# Interface mutations in a minibinder against a *Campylobacter lari* sugar transferase

The target is a sugar transferase from *Campylobacter lari*.

Target sequence, possibly a single domain: MKKSFENEIRRLNDICKKYNRIGIYGAGVQAHTLINHLSYDDLLKINYAFEINEDKIGEYMLNSDILISYPKQEILKDLDCLIMAIPSHEEYAYENELLPLIKKFQFQGDIVKTAKGIEYLIF

Starting binder sequence: MTEFEREFERVLRRLEGHDVYDVFARIDRAVRVNQARGRPVGYSFKELLRELYEFVSDRFDLSPEVVRILEEALR

The predicted pose of the binder on its target:
Amino acid sequence: MKKSFENEIRRLNDICKKYNRIGIYGAGVQAHTLINHLSYDDLLKINYAFEINEDKIGEYMLNSDILISYPKQEILKDLDCLIMAIPSHEEYAYENELLPLIKKFQFQGDIVKTAKGIEYLIF
Amino acid sequence: MTEFEREFERVLRRLEGHDVYDVFARIDRAVRVNQARGRPVGYSFKELLRELYEFVSDRFDLSPEVVRILEEALR
């Protein structure tokens, strides 16, 4: 049974209904897999996928027009939610990578973790 | 048909009827869409398969047969 995964997708759809301009932090296979289970209308809410490694920047997430980008202030300021899509070490990535960017750019939106199911972190 | 497409199709055929099938089938379709549009996939077959294996390992109770199929394809 894939009960954990079905719940994860349902919660992601709920996030897409709640927010208007979503970024995904992480552009790996976990991110590709999750977005390819979203409805078409929900997928349109996702504007960027963020990656700090240069190899994929400027490319598109599979089967979408979601641009893979380095996180910048002019992009982050217009987003109301960031979804973390890091397969492992999510807490380390949050504390050491994402949180400094959030503080530096004064990101005002909500942050959602996915490694142990969907968790909301409201700022 | 590319070697990537041939290898992925073989894995999908073996996964038919298993609970993880839909995850792999959707990624296969997404890869084919990018290829048809002339966009890079960004992964070798084994890189993609390894990460998909990790993804489903975290979310499904994998049967011994599914584990065998994926391990053989990654060898």

All structures and outcomes described here are computational predictions, and none has been checked by experiment.

## Helix 2 and the adjoining loop

The first mutant carries Asn34Asp in helix 2 of the binder, where Asn34 rests against target Leu62 and hydrogen-bonds to the backbone of target Asn63. It ranks lower than the parent sequence, meaning the best design so far, which is replaced only when a mutant ranks higher. Aspartate keeps both interactions, although binder Ala30 loses touch with target Asn63. A negative charge may be poorly suited to a site beside a leucine and backbone carbonyls.

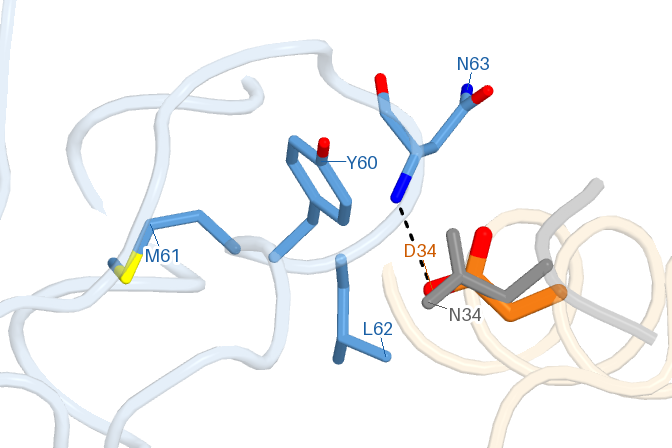
Asn34Asp, with the old side chain in gray, the new one in orange and target Tyr60, Met61, Leu62 and Asn63 in blue. Here and below, any dashes link polar atoms that lie close in one sampled model; the text follows the consensus of the predictions, so the two can differ.

The next mutant combines Val23Gln in helix 2 with Arg39Trp in the following loop. Val23 touches target Phe5, while Arg39 lies against target Tyr60, hydrogen-bonds to the Ser64 backbone and forms a salt bridge with Asp65. The pair ranks lower. Gln23 keeps its contact and adds a hydrogen bond to target His37, but Trp39 retains only the packing against Tyr60. Losing the arginine's polar interactions is a plausible cause, though neither mutation is tested alone.

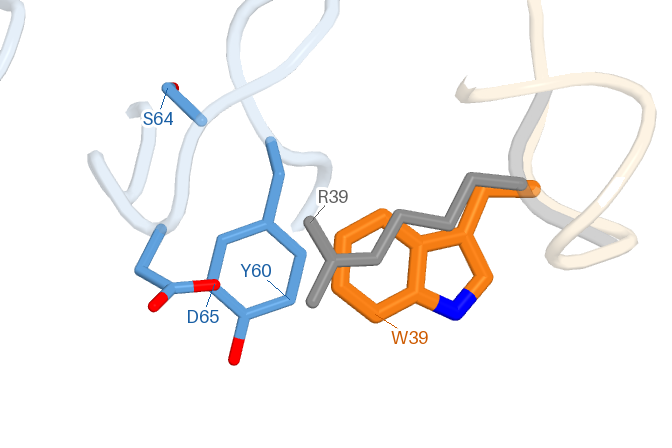
Arg39Trp beside target Tyr60, Ser64 and Asp65.

Asn34Gln lengthens the amide beside target Leu62 and Asn63, and Tyr43Phe accompanies it in the loop. Tyr43 contacts target Val29, His32 and Lys56 and hydrogen-bonds to the Ala27 backbone. This mutant ranks higher and becomes the parent sequence. Gln34 bonds to the target backbone at both Tyr60 and Asn63 while still touching Leu62, and Phe43 sits against target Gly28, Val29 and His32 without the hydrogen bond. The glutamine's longer reach may help, but this comparison cannot divide the credit.

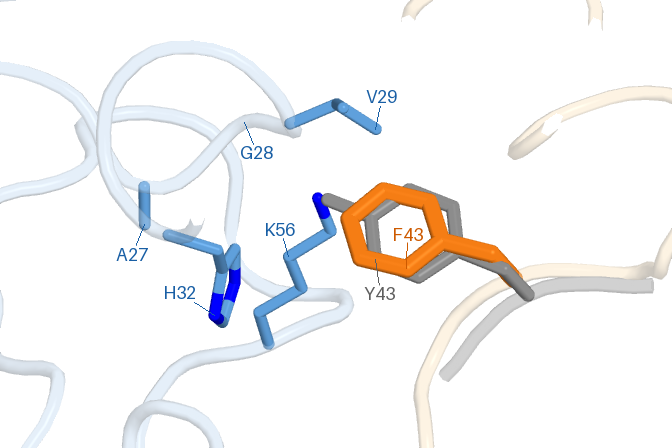
Tyr43Phe among target Ala27, Gly28, Val29, His32 and Lys56.

Arg29Tyr alters a helix 2 residue that makes no lasting contact with the target. The ranking is essentially unchanged, and Arg29 stays. The tyrosine only grazes target Asn63, probably too lightly to matter.

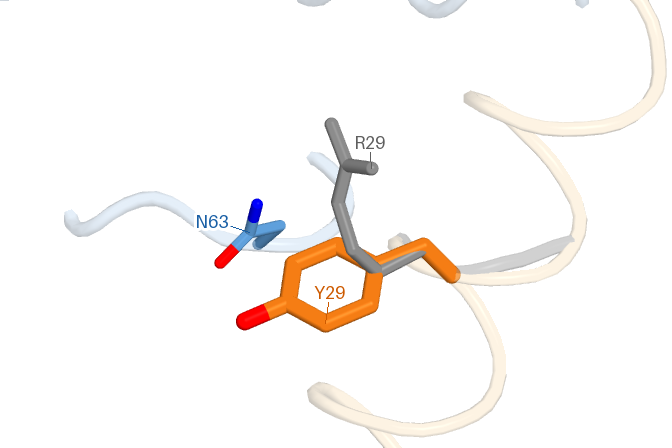
Arg29Tyr near target Asn63.

## Helix 3 together with helix 2

Gln34Glu and Arg59His affect both helices. Gln34 bridges the target backbone at Tyr60 and Asn63, while Arg59, in helix 3, touches target Phe5, pairs with the charge of Glu8 and hydrogen-bonds to Gln30. The mutant ranks far lower, and it cannot be placed reliably on the target, so there are no new contacts to interpret. Glutamate cannot donate hydrogen bonds as glutamine does, and histidine is shorter than arginine and usually neutral. Either change could contribute.

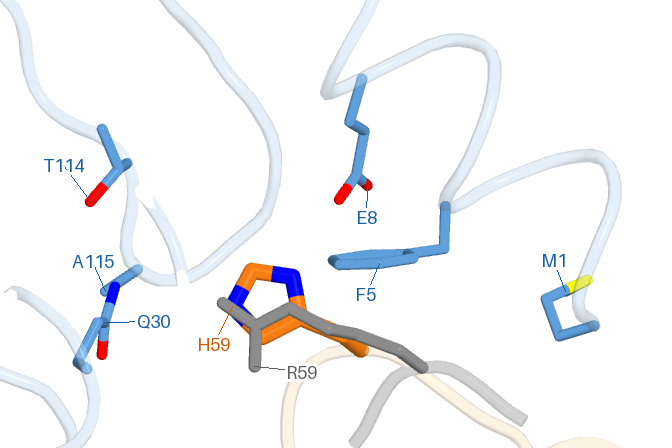
Arg59His with target residues including Phe5, Glu8 and Gln30.

Within helix 3, Phe55Met is paired with Arg59Tyr. Phe55 lies against target Phe5, Gln30, Thr33 and Leu34, next to the arginine's site at Phe5, Glu8 and Gln30. The result ranks higher, and both mutations are carried forward. Met55 keeps the same partners, whereas Tyr59 trades the salt bridge and hydrogen bond for packing along target Lys3, Ser4, Phe5 and Glu8. The backbone of binder Ser57 also gains a hydrogen bond to target Lys2. A flexible methionine and a broad ring may together fit the target's N-terminal segment more closely.

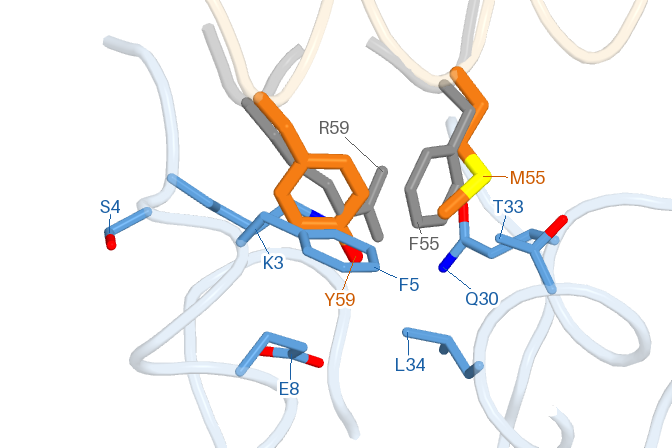
Arg59Tyr and Phe55Met with target Lys3, Ser4, Phe5, Glu8, Gln30, Thr33 and Leu34.

Arg29Tyr recurs on this new parent sequence, where the arginine still has no consistent partner. Again the mutant ranks about level and is not kept. Tyr29 merely brushes target Asn63, as expected of a peripheral position.

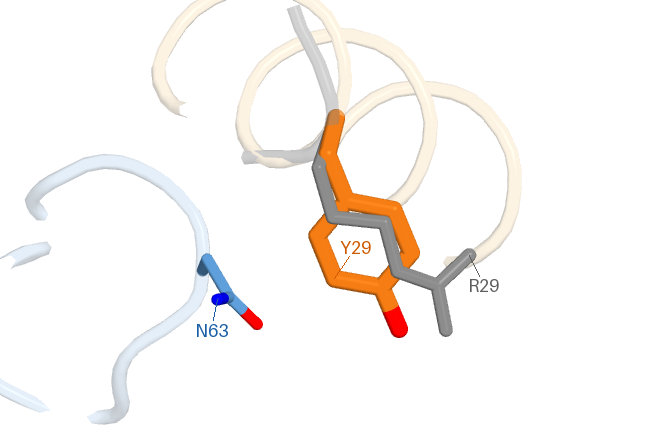
Arg29Tyr and the nearby target Asn63.

## The binder's loops and the surfaces at target Val29 and Phe5

Phe43Thr replaces the loop ring that covers target Val29 and His32. This mutant ranks far lower. The small, polar threonine makes no sustained contact with the target, which suggests that the ring's coverage of this patch is a major part of the interface.

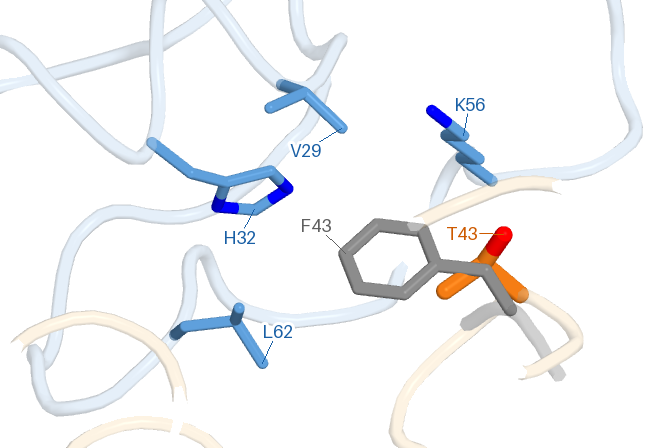
Phe43Thr with target Val29, His32, Lys56 and Leu62.

Glu51Asp shortens a helix 3 side chain that touches target Val29, and Phe60Leu changes the loop residue after that helix, which rests on target Phe5. Together they rank lower. Asp51 still reaches Val29, but Leu60 meets target Lys2 in place of Phe5. The lost contact between aromatic rings is the likelier cause, although the two mutations are not separated here.

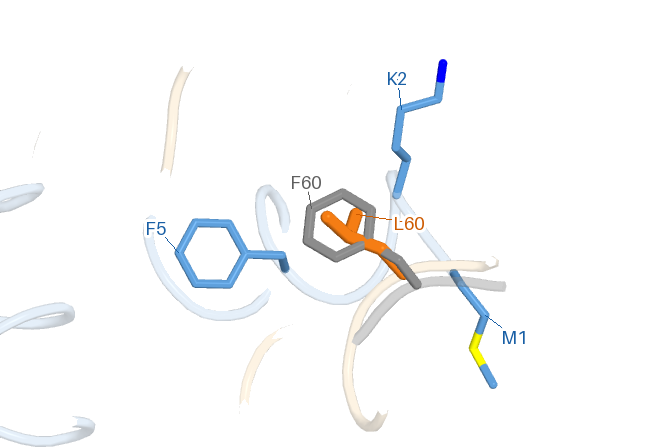
Phe60Leu beside target Met1, Lys2 and Phe5.

Phe43Tyr returns a hydroxyl to the ring over target Val29 and His32. The ranking hardly moves, so the parent sequence keeps phenylalanine. Tyr43 preserves both contacts and hydrogen-bonds to target Lys56. The ring thus seems to matter more than the hydroxyl, which indirectly points to Asn34Gln as the useful half of the earlier pair, albeit in a different background.

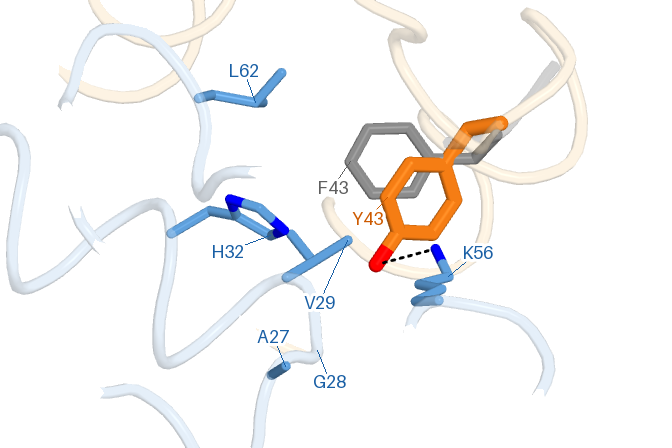
Phe43Tyr with target residues including Val29, His32 and Lys56.

Glu51Leu and Phe60Ala revisit the residues that touch target Val29 and Phe5, respectively. The mutant ranks below the parent sequence. Leu51 stays against Val29, but Ala60 leaves Phe5 and only skims target Lys2, and binder Ile27 and Leu48 lose contacts as well. As with leucine at position 60, removal of the ring offers an explanation, though a cost from Leu51 cannot be excluded.

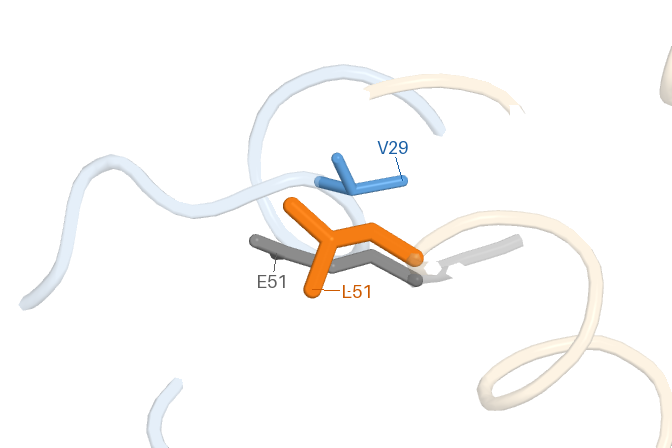
Glu51Leu next to target Val29.

## Along helix 2, from target His37 to the Glu59–Asp65 loop

Asp22Val changes a helix 2 residue in only glancing contact with target His37. It ranks higher and joins the parent sequence. Val22 touches His37 just as lightly, and binder Met55 loses its contact with target Phe5, so the contacts do not explain the gain.

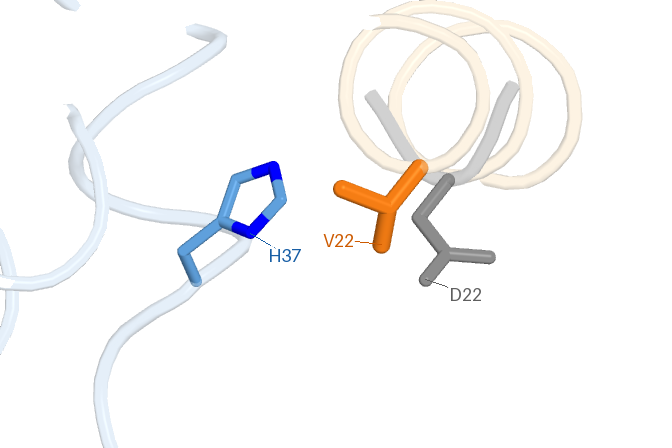
Asp22Val near target His37.

Val31Gly, in helix 2, comes with Pro40Asp in the loop. Val31 lightly touches target Leu62, and Pro40 lies against target Glu59. The combination ranks far lower and yields no dependable model of the complex. Glycine may destabilize the helix, while aspartate may loosen the loop and repel Glu59, but their separate effects are unknown.

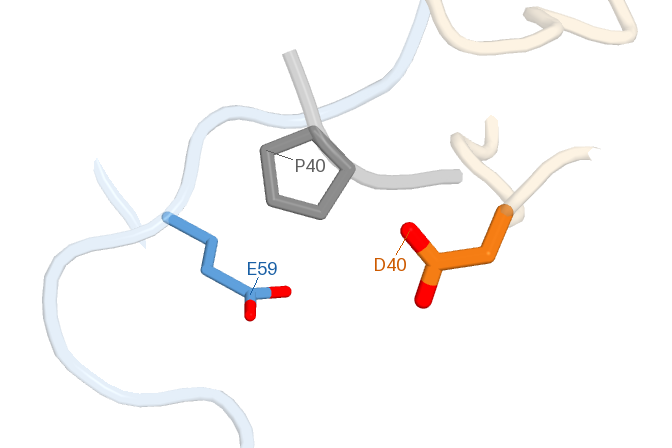
Pro40Asp beside target Glu59, with the mutant superimposed on the pose of the parent sequence.

Gln34Lys substitutes an amine for the amide that rests on target Leu62 and bonds to the backbone of Tyr60 and Asn63. A far lower ranking follows. Lys34 keeps the Leu62 contact and the Tyr60 bond but loses the bond to Asn63. Nearby, binder Val33 parts from target Asn63, and binder Arg39 from target Tyr60 and Ser64. Taken with the aspartate and glutamate mutants, this suggests that the site prefers a neutral amide to a charge of either sign.

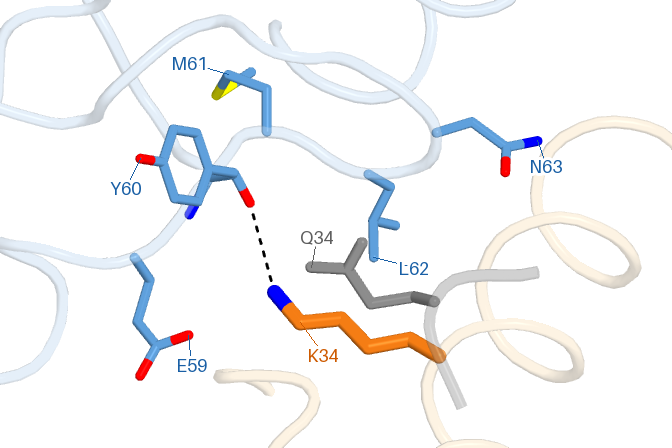
Gln34Lys along the target loop from Glu59 to Asn63.

## The rim of the interface and the surroundings of target Val29

Glu51Asp, at the contact with target Val29, now appears with Pro64Asp, at a helix 4 position that does not regularly meet the target. The mutant ranks about the same, and neither mutation is retained. Asp51 maintains the contact and Asp64 gains none. This tolerance strengthens the inference that Phe60Leu accounts for the earlier decline.

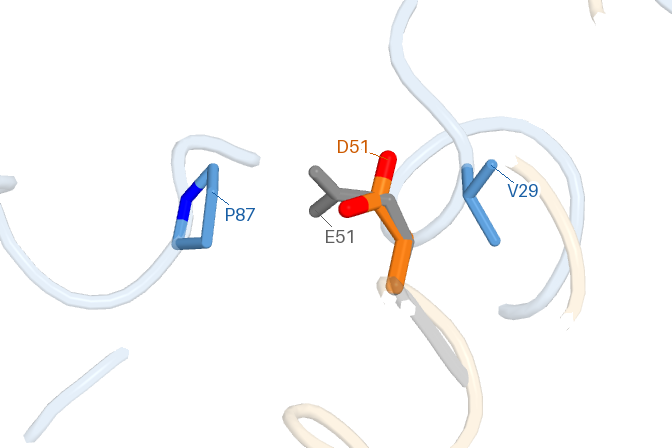
Glu51Asp with target Val29 and Pro87.

Another mutant joins Arg29Tyr, where the arginine lacks a stable partner, to Glu51Asp, where the glutamate touches target Val29. It ranks alongside the parent sequence, which stays in place. Tyr29 again grazes target Asn63 and Asp51 remains on Val29, so the interface appears little altered.

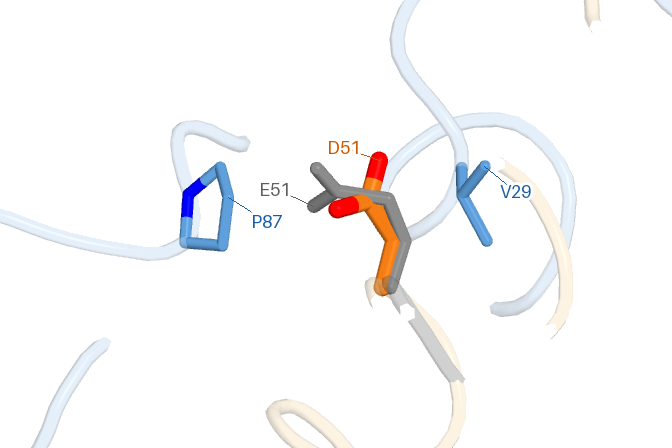
Glu51Asp, here from the mutant with Arg29Tyr, near target Val29 and Pro87.

Arg37Leu replaces a helix 2 arginine that has faint contact with target Asn63 and Ser64. There is no appreciable change in rank, and the arginine is kept. Leu37 finds no persistent partner, implying that those light contacts contribute little.

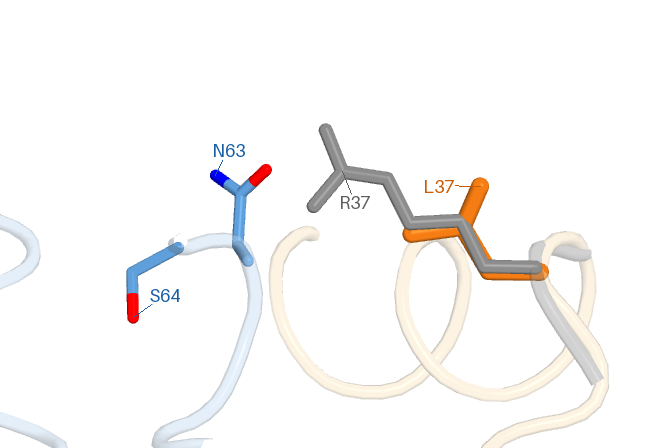
Arg37Leu near target Asn63 and Ser64.

Leu48Lys changes a helix 3 leucine that sits against target Val29. The mutant ranks far lower. Lys48 still touches the valine, but binder Phe43 loses both target Val29 and His32. A charge within this nonpolar cluster probably displaces the ring, echoing the effect of Phe43Thr.

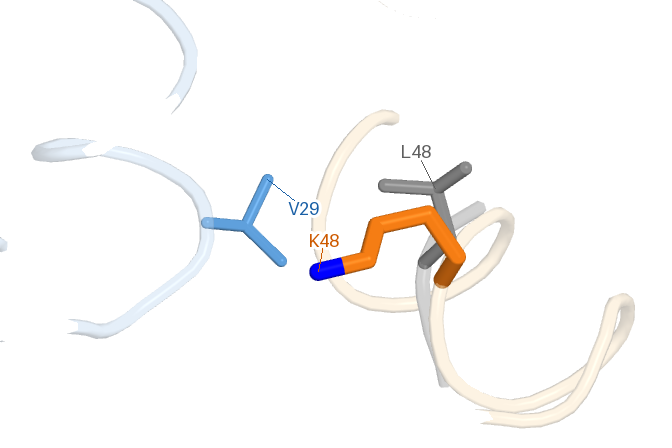
Leu48Lys next to target Val29.

## The interface as a whole

The best design overall is the parent sequence carrying Asp22Val, Asn34Gln, Tyr43Phe, Phe55Met and Arg59Tyr. It ranks far higher than the starting binder, and its interface is predicted with confidence.

Final binder sequence: MTEFEREFERVLRRLEGHDVYVVFARIDRAVRVQQARGRPVGFSFKELLRELYEMVSDYFDLSPEVVRILEEALR

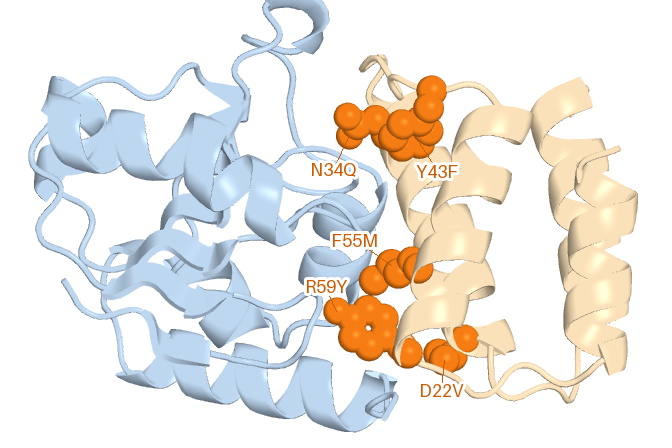
The final complex, with the target in pale blue, the binder in pale orange and the side chains that differ from the start as orange spheres.

The predictions favor a binder that engages three parts of this target. Over target Val29 and His32, they favor an aromatic ring at binder position 43, either phenylalanine or tyrosine, supported by a nonpolar Leu48. Along the target loop from Tyr60 to Asp65, they favor a neutral glutamine at binder position 34 that can bridge backbone groups, and probably Arg39 with its salt bridge. Around target Phe5 and Gln30, they favor binder Met55 and Tyr59 as a pair, with the ring of Phe60 apparently contributing.

Valine is preferred to aspartate at binder position 22 for reasons that remain unclear, while positions 29, 37 and 64 tolerate the substitutions tried and position 51 accepts either acidic residue. The clearest things to avoid in the binder are a charge at position 34, lysine at 48 and a small polar residue at 43. With less certainty about the individual mutations, the predictions also argue against removing Arg39 or Phe60 and against combining Gly31 with Asp40.